The target was human bis(5'-nucleosyl)-tetraphosphatase [asymmetrical].

Target sequence: MDRNDFDSLNYQKQYNNNDNKTKIRKQKSCGAVVYKMENGKPFFLIEHMVKGHISLPKGHVKKNETEVDTALREIKEETNLMVDLDTGFRHTIGYSPKKNVYKDVVFFIAEAKEGEMKNQESEVTSLEWLPFQQALEALTYEDDKDVLDKAMKYLTEKTGKNS

Starting binder: QLPSDLDDLTEEEFERLWRLYEEEVLLKEEEEGEEGEEGEEGENENYYTEYVYLSEYEYRYMALRSFYKNLLSRQ

Co-folded model of the target and the binder:
């Protein structure tokens, strides 16, 4: 409980403190940090989007899909890759893409299997594999960088414990 | 300078942050969401969508969490 020298009516930090509410549309997307190992070193999949930003594979959850269903479908659609999805890493970000819209995005981590990588040209102009630091610098948004950083820490702990 | 926690902003600081977010993020994301891969967000009946009722403050606070982190990292 915060108290100050001013009238408490001028400052509010609690949810649902007022009855005057706006209808907010919540959207949900799922994707993954996709990686492959080459010579003991991880490389991360980065998408160059048609709109000009650089991001991770993700897309909107469809009715009757689980988070895993969505992530696998979107990865396959955008990259043509089959992956081993690891739900032991699960990181959520949130932002408002439009007025009165709030979007949650769930990211897993996934290891790429053999397959021919092919971009979905309507949405992705190119795909590339980058080592961690280059991938981190390439991503446009700080939340995507944070997801990648946490995914790298997860991957390091997972593989370090096996050595 | 600016506090590390969004909860510690004054009302004026919070309002200025919201206006900056509108200019840098909402305008940009609106263009991308309506014209590209994000077009799926508003018009596809197969997409999962929920509705919640939030005060304007609650909505702005939720939206600003990520943006404020981005802003602090640039300074």
């Amino acid at each position: 409980m915060d108290r100050n020298d001013f009238d408490s009516l001028n400052y509010q930090k609690q949810y649902n403190n007022n009855d005057n509410k706006t209808k907010i549309r919540k959207q949900k997307s799922c994707g993954a940090v996709v990686y492959k190992m080459e010579n003991g070193k991880p490389f991360f999949l980065i998408e160059h989007m048609v709109k000009g930003h650089i991001s991770l594979p993700k897309g909107h959850v469809k009715k009757n899909e689980t988070e895993v269903d969505t992530a696998l479908r979107e990865i396959k659609e955008e990259t043509n890759l089959m992956v081993d999805l690891d739900t032991g890493f699960r990181h959520t970000i949130g932002y408002s893409p439009k007025k009165n819209v709030y979007k949650d995005v769930v990211f897993f981590i996934a290891e790429a299997k053999e397959g021919e990588m092919k971009n979905q040209e309507s949405e992705v102009t190119s795909l590339e594999w980058l080592p961690f630091q280059q991938a981190l610098e390439a991503l446009t948004y700080e939340d995507d960088k944070d997801v990648l950083d946490k995914a790298m820490k997860y991957l390091t702990e997972k593989t370090g414990k096996n050595s | 300078q600016l506090p590390s926690d969004l909860d510690d902003l004054t009302e004026e600081e919070f309002e200025r942050l919201w206006r900056l977010y509108e200019e840098e993020v909402l305008l940009k994301e609106e263009e991308e969401g309506e014209e590209g891969e994000e077009g799926e967000e508003g018009e596809n009946e197969n997409y999962y969508t929920e509705y919640v009722y939030l005060s304007e403050y609650e909505y702005r606070y939720m939206a600003l969490r990520s943006f404020y982190k981005n802003l602090l990292s640039r300074q």

Structures and outcomes alike were computed; no effect described here was measured in an assay.

The first variant, E40A+M62I, used the starting binder as its template. Loop residue E40 had packed on target H60, and M62, in helix 2, on target Y102. Predicted affinity was essentially unchanged, and the template was kept. In a shifted pose, A40 made no steady contact, while I62 lay against target F6 and Y102, probably supplying similar hydrophobic packing.

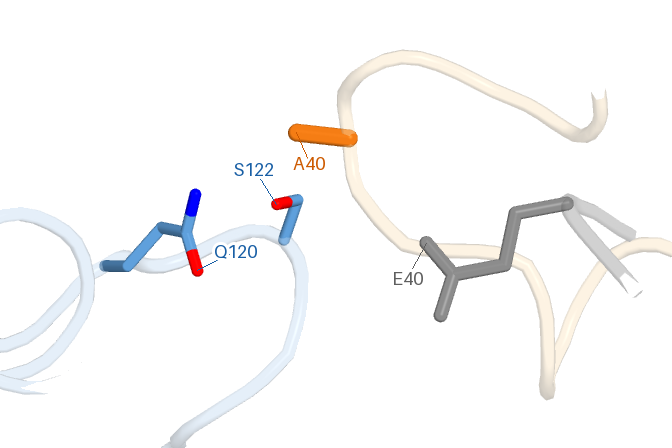
E40A near target Q120 and S122, with the old binder overlaid on the new pose (old side chain gray, new orange, target residues blue). The close-ups each come from a single predicted structure, whose polar contacts are dashed; the text follows the consensus of the predictions, so the two can differ.

In E35N+A63M+R65E, loop residue E35 and helix 2 residue R65 had lacked steady contacts, while nearby A63 grazed target S96 and Y102. Computed binding went down. M63 packed on both residues and E65 hydrogen-bonded to target Y102, but the pose moved and binder Y59 lost hydrogen bonds to target S96 and N100. The larger methionine may have crowded this site.

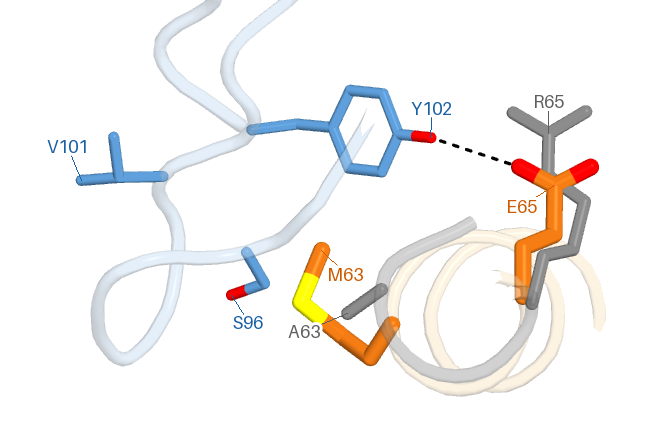
A63M and R65E with target S96, V101 and Y102.

Y51D+L54V altered the binder's strand, where Y51 had packed on target K23 and R25, and L54 had hydrogen-bonded through its backbone to target T22 and packed on I24. Predicted affinity was higher, and this variant became the template. V54 preserved its contacts, while D51 formed salt bridges with target K23 and R25. Charge complementarity was the likely reason, although the mutations were not tested separately.

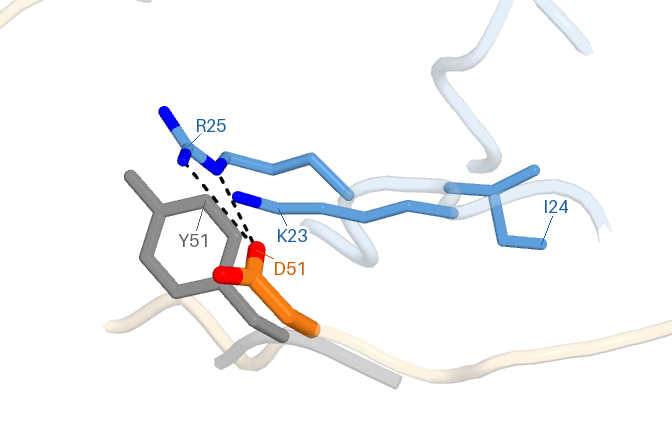
Y51D with target K23, I24 and R25.

E38Q+Y59M+S66I replaced loop residue E38, which had contacted target K58 and Y95, and two helix 2 residues. Y59 had packed on target I24 and N100 and hydrogen-bonded to S96 and N100; S66 had hydrogen-bonded to target G94 and D143. Predicted binding was much weaker. Q38 lost the salt bridge to target K58, M59 packed only on target Y102, and I66 packed on target G94 and Y95. Any of the lost polar contacts could have mattered.

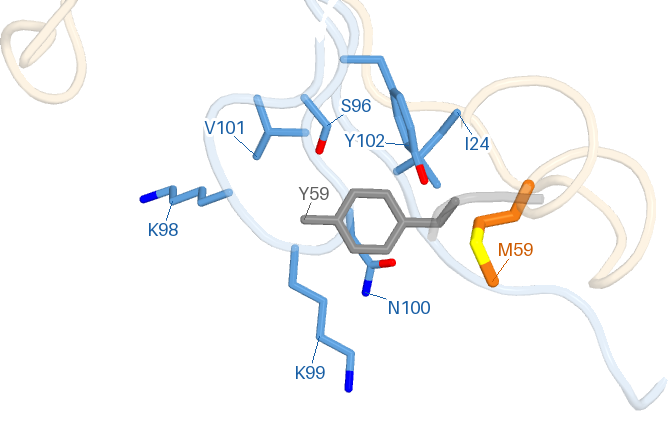
Y59M with target I24, S96, N100 and Y102.

Before L26P+Y57F+S66N, helix 1 residue L26 had rested on target K98 and K99, helix 2 residue Y57 had no steady partner, and S66 had bonded to target G94 and D143. The variant was predicted to destabilize the complex strongly. F57 gained packing on target Y11, Q12 and Y15, but P26 lost contact and N66 no longer hydrogen-bonded. Proline may also have distorted helix 1.

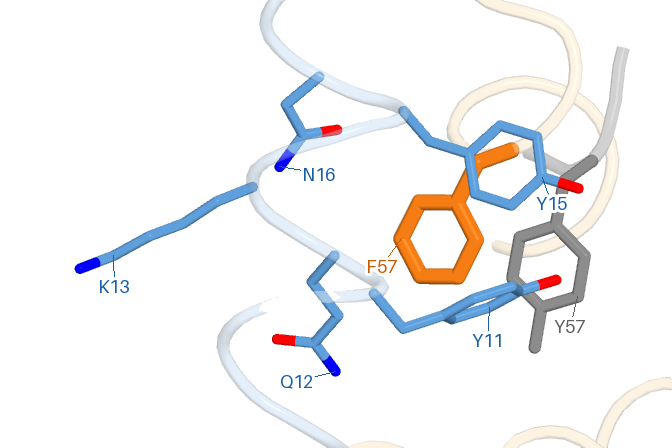
Y57F with target Y11, Q12 and Y15.

E11Q+Y21W+N70D involved both helices. In helix 1, E11 had no steady contact and Y21 had hydrogen-bonded to target S96; in helix 2, N70 had packed on target Y141 and E142 and bonded to the E142 backbone. Computed binding went up, making this the new template. Q11 reached target F6 and Y11, W21 packed on target S96, K98 and K99, and binder E22 gained a salt bridge to target K99. D70 kept the backbone bond despite sitting near the like-charged E142. Broader helix 1 packing plausibly explained the gain.

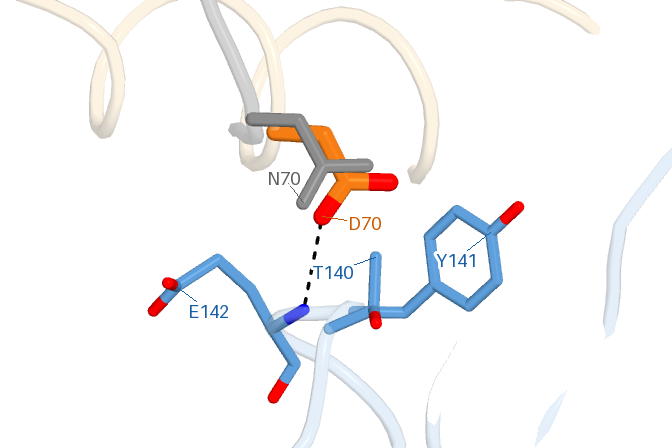
N70D with target T140, Y141 and E142.

In L9Y+V25A+V54I, loop residue L9 had brushed target F6, helix 1 residue V25 had packed on target K98, and strand residue V54 had paired with the target T22 backbone. Predicted affinity was lower. I54 added packing on target I24, but Y9 and A25 made no steady contacts, and binder Q11 left target F6. Looser anchoring of helix 1 may have outweighed the addition.

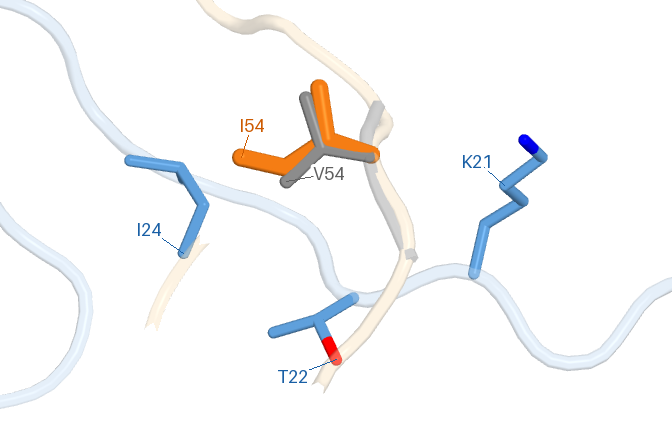
V54I with target K21, T22 and I24.

E56K+R60I+S73D fell within helix 2. E56 had packed on target Y15 and hydrogen-bonded to T22, R60 had skimmed target Y15, and S73 had packed on target E142. Computed binding fell sharply. No reliable pose emerged, so new contacts could not be assigned. Charge reversal at 56 and an added acid beside target E142 were both possible causes.

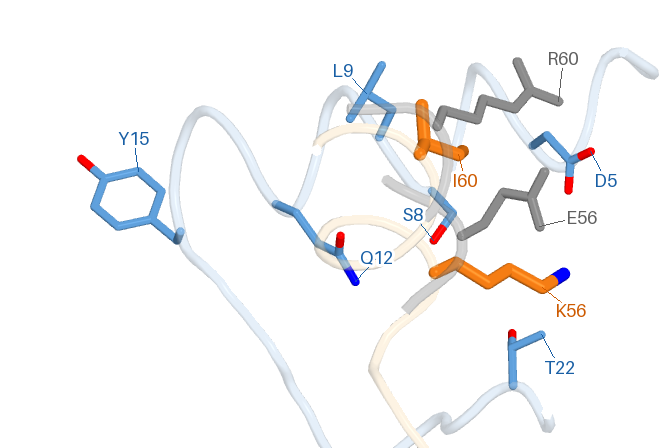
E56K and R60I with target Q12, Y15 and T22.

E45R+Y59F changed loop residue E45, whose backbone had bonded to target K63, and Y59, which had packed on target I24 and N100 and bonded to S96, K98 and N100. Predicted binding stayed about the same, as did the template. R45 retained the backbone bond. F59 packed on target I24, S96 and K99 through V101, suggesting that the ring mattered more than its hydroxyl.

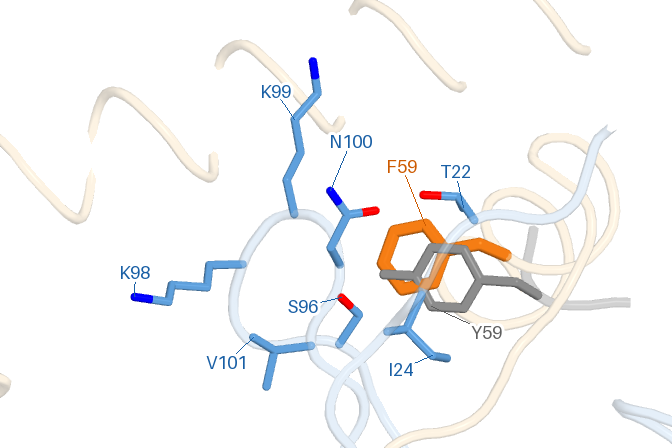
Y59F with target I24, S96, K99, N100 and V101.

In E32I+E40K, helix 1 residue E32 had packed on target K51, and loop residue E40 no longer had a steady partner. Computed binding hardly moved, and the variant was not adopted. I32 still packed on target K51, and K40 merely brushed target E123, so neither acid appeared essential.

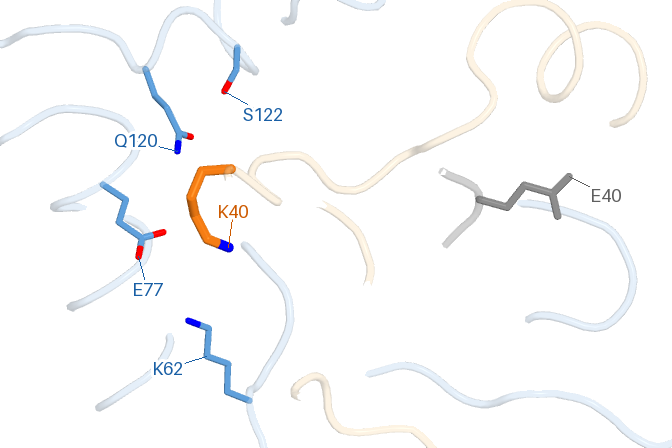
E40K with target K62, E77, Q120 and S122, the old binder overlaid on the new pose.

S55D+D70N replaced S55, which had hydrogen-bonded to target N16 from just beyond the binder's strand, and D70, which had contacted target Y141 and E142. Predicted affinity was similar, and the template remained. D55 lost the hydrogen bond, while N70 kept the bond to the target E142 backbone without the charge repulsion. Unless these effects cancelled, N70D had probably contributed little to the earlier gain.

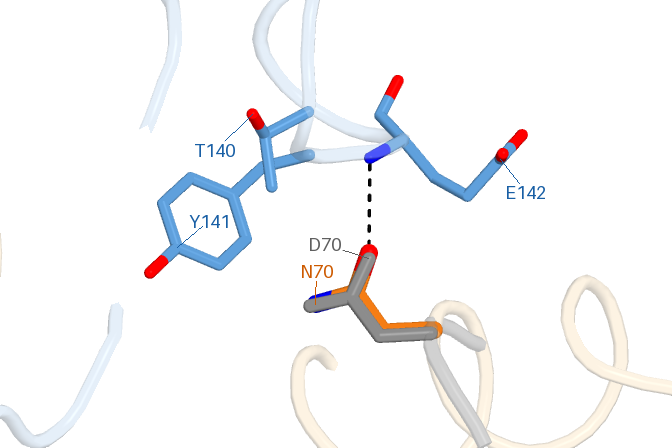
D70N with target T140, Y141 and E142.

For E15R+E50I+R65K, helix 1 residue E15 had grazed target Y11, strand residue E50 had paired with the target K26 backbone, and R65 had no steady contact. The predicted stability of the complex was unaffected, and nothing was carried forward. R15 and K65 lacked steady partners, and I50 kept the strand pairing, which presumably depended little on its side chain.

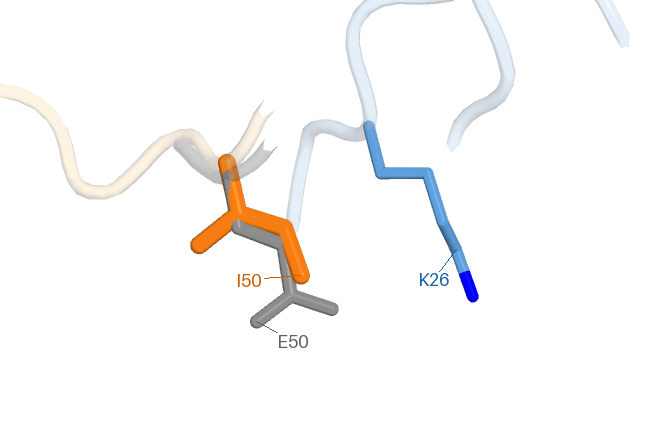
E50I with target K26.

Y59R+D70N removed the ring lying on target I24 and N100, along with the acid beside target E142. Predicted binding was far weaker. R59 packed on target T22 and I24 and bonded to N100, but lost the bonds to S96 and K98; N70 still bonded to target E142. Because D70N had been tolerated earlier, Y59R was the likely cause, replacing an aromatic ring with a positive charge near target lysines.

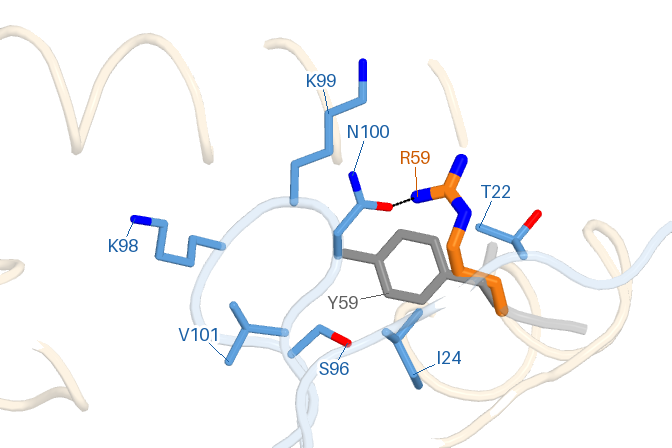
Y59R with target T22, I24, S96, K98 and N100.

S55T+R60Q changed the serine bonded to target N16 and the arginine grazing target Y15. Computed binding held level, leaving the template in place. T55 made only glancing contacts around target N17 to K21, and Q60 made no steady one. Both original contacts therefore seemed dispensable.

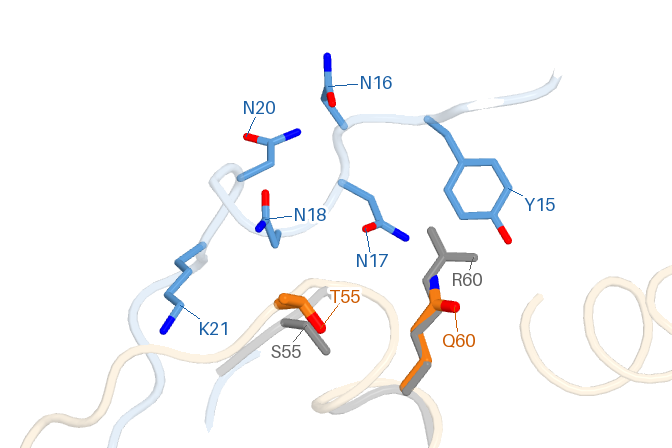
S55T and R60Q with target Y15, N16, N17 and K21.

In Y48Q+R60L+S66A, loop residue Y48 had packed on target V61 and paired with its backbone. R60 had lightly touched target Y15, and S66, in this template, only brushed target G94, Y95 and D143. Predicted affinity was much lower. Q48 kept its pairing and reached target K62 and K63, L60 had no steady contact, and A66 packed on target Y95. The pose shifted, and binder W21 and E22 lost packing on target K99, but the contacts did not identify a responsible mutation.

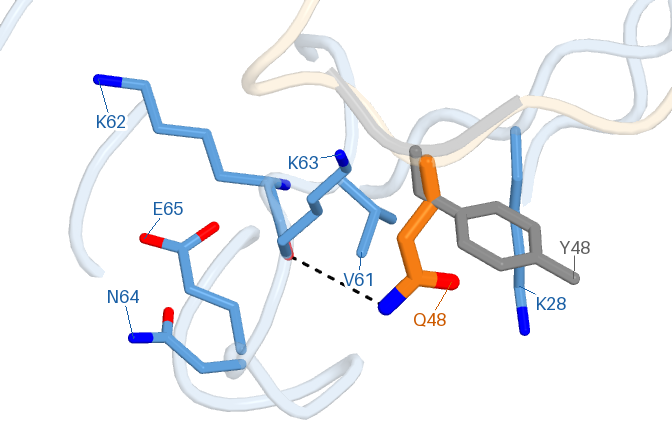
Y48Q with target V61, K62 and K63.

L9V+E41S+Y59V altered loop residues L9 and E41, which had grazed target F6 and the region around target Q27 and K103, respectively, together with Y59 on target I24 and N100. The variant was predicted to destabilize the complex. V9 and S41 made no steady contacts, while V59 packed only on target T22 and I24. Valine was probably too short to reach the target's S96–N100 loop, though the other mutations may have contributed.

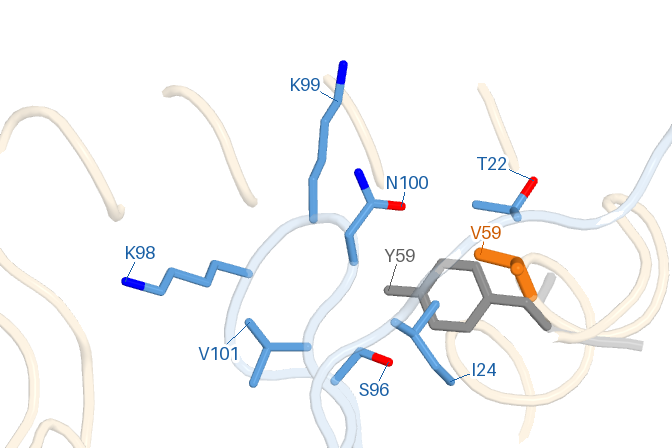
Y59V with target T22, I24, S96 and N100.

A63F+R65Y enlarged A63, which had just touched target S96 and Y102, and replaced the unengaged R65. Computed binding dropped steeply. Y65 found no steady partner. F63 packed on target I24, S96, N100 and V101, the site used by binder Y59, and helix 1 lost packing on target F6 and Y11 as the pose shifted. As with A63M, crowding was a plausible cause.

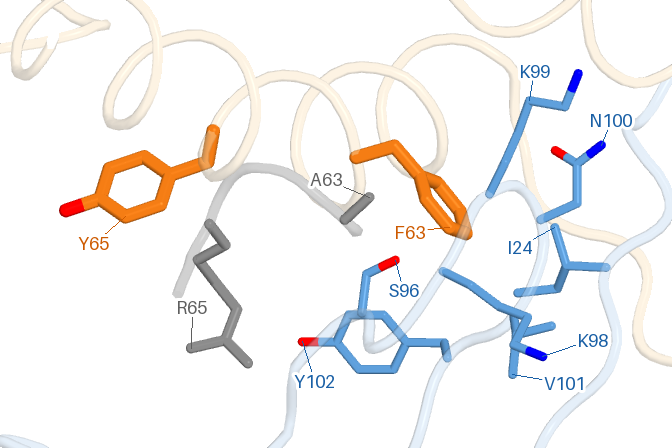
A63F and R65Y with target I24, S96, N100 and V101.

D8R+L9Y lay in the binder's N-terminal loop, where D8 had no steady contact and L9 had brushed target F6. Predicted binding was weaker. R8 grazed target N4, Y9 grazed target D7 and S8, and binder Q11 again left target F6. L9 may have helped position helix 1, although such faint contacts explained little.

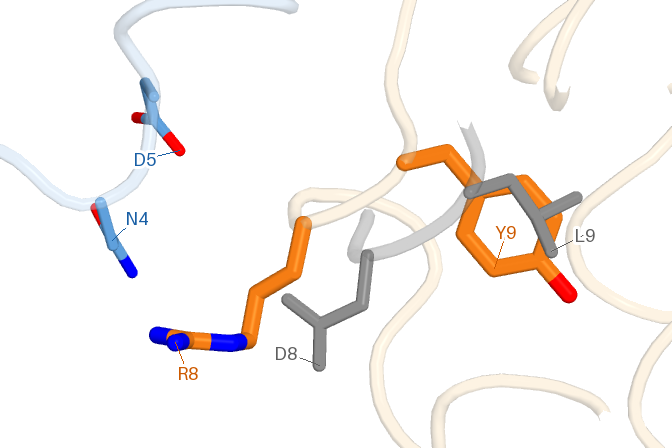
L9Y and D8R with target N4 and D5.

E41T+Y48Q changed loop residue E41, loosely against target Q27, P97, K98 and K103, and Y48, on target V61. Predicted affinity was about equal to that of the template, which was kept. T41 remained peripheral, while Q48 preserved the backbone pairing and added hydrogen bonds to the backbone of target K62 and E65. This tolerance suggested that R60L or S66A had caused the loss in Y48Q+R60L+S66A.

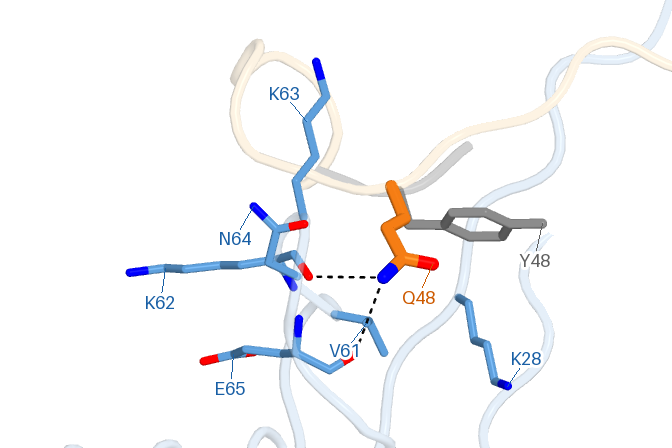
Y48Q with target V61, K62, K63 and E65.

The best design carried E11Q+Y21W+Y51D+L54V+N70D. It had a confidently modelled interface and much stronger predicted binding than the starting binder.

Final binder: QLPSDLDDLTQEEFERLWRLWEEEVLLKEEEEGEEGEEGEEGENENYYTEDVYVSEYEYRYMALRSFYKDLLSRQ

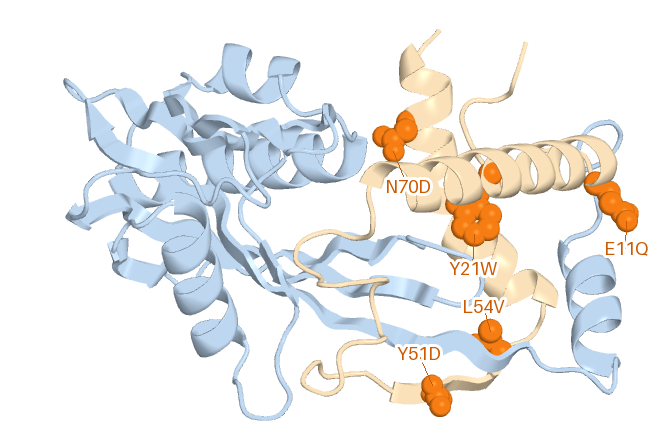
The final complex, with the target pale blue, the binder pale orange and side chains that differ from the start as orange spheres.

Overall, the predictions favored a binder whose residues 45–54 paired through the backbone with target K63, V61, K26, I24 and T22. Side chains at binder positions 45, 48 and 50 could vary, while an acid at 51 suited target K23 and R25. Helix 2 did best with an aromatic ring at 59 against target I24 and the S96–N100 loop, alanine at 63, serine at 66, and aspartate or asparagine at 70. In helix 1, the favored combination placed Q11 on target F6 and Y11, and W21, E22 and V25 around target K98 and K99.

The predictions disfavored non-aromatic residues at binder position 59, bulk at 63, and replacement of L9 or S66. Proline at 26, lysine at 56, aliphatic residues at 60 and aspartate at 73 also appeared only in variants with much lower predicted affinity. Each of these cautions rested on combined mutations, so individual effects remained inferences.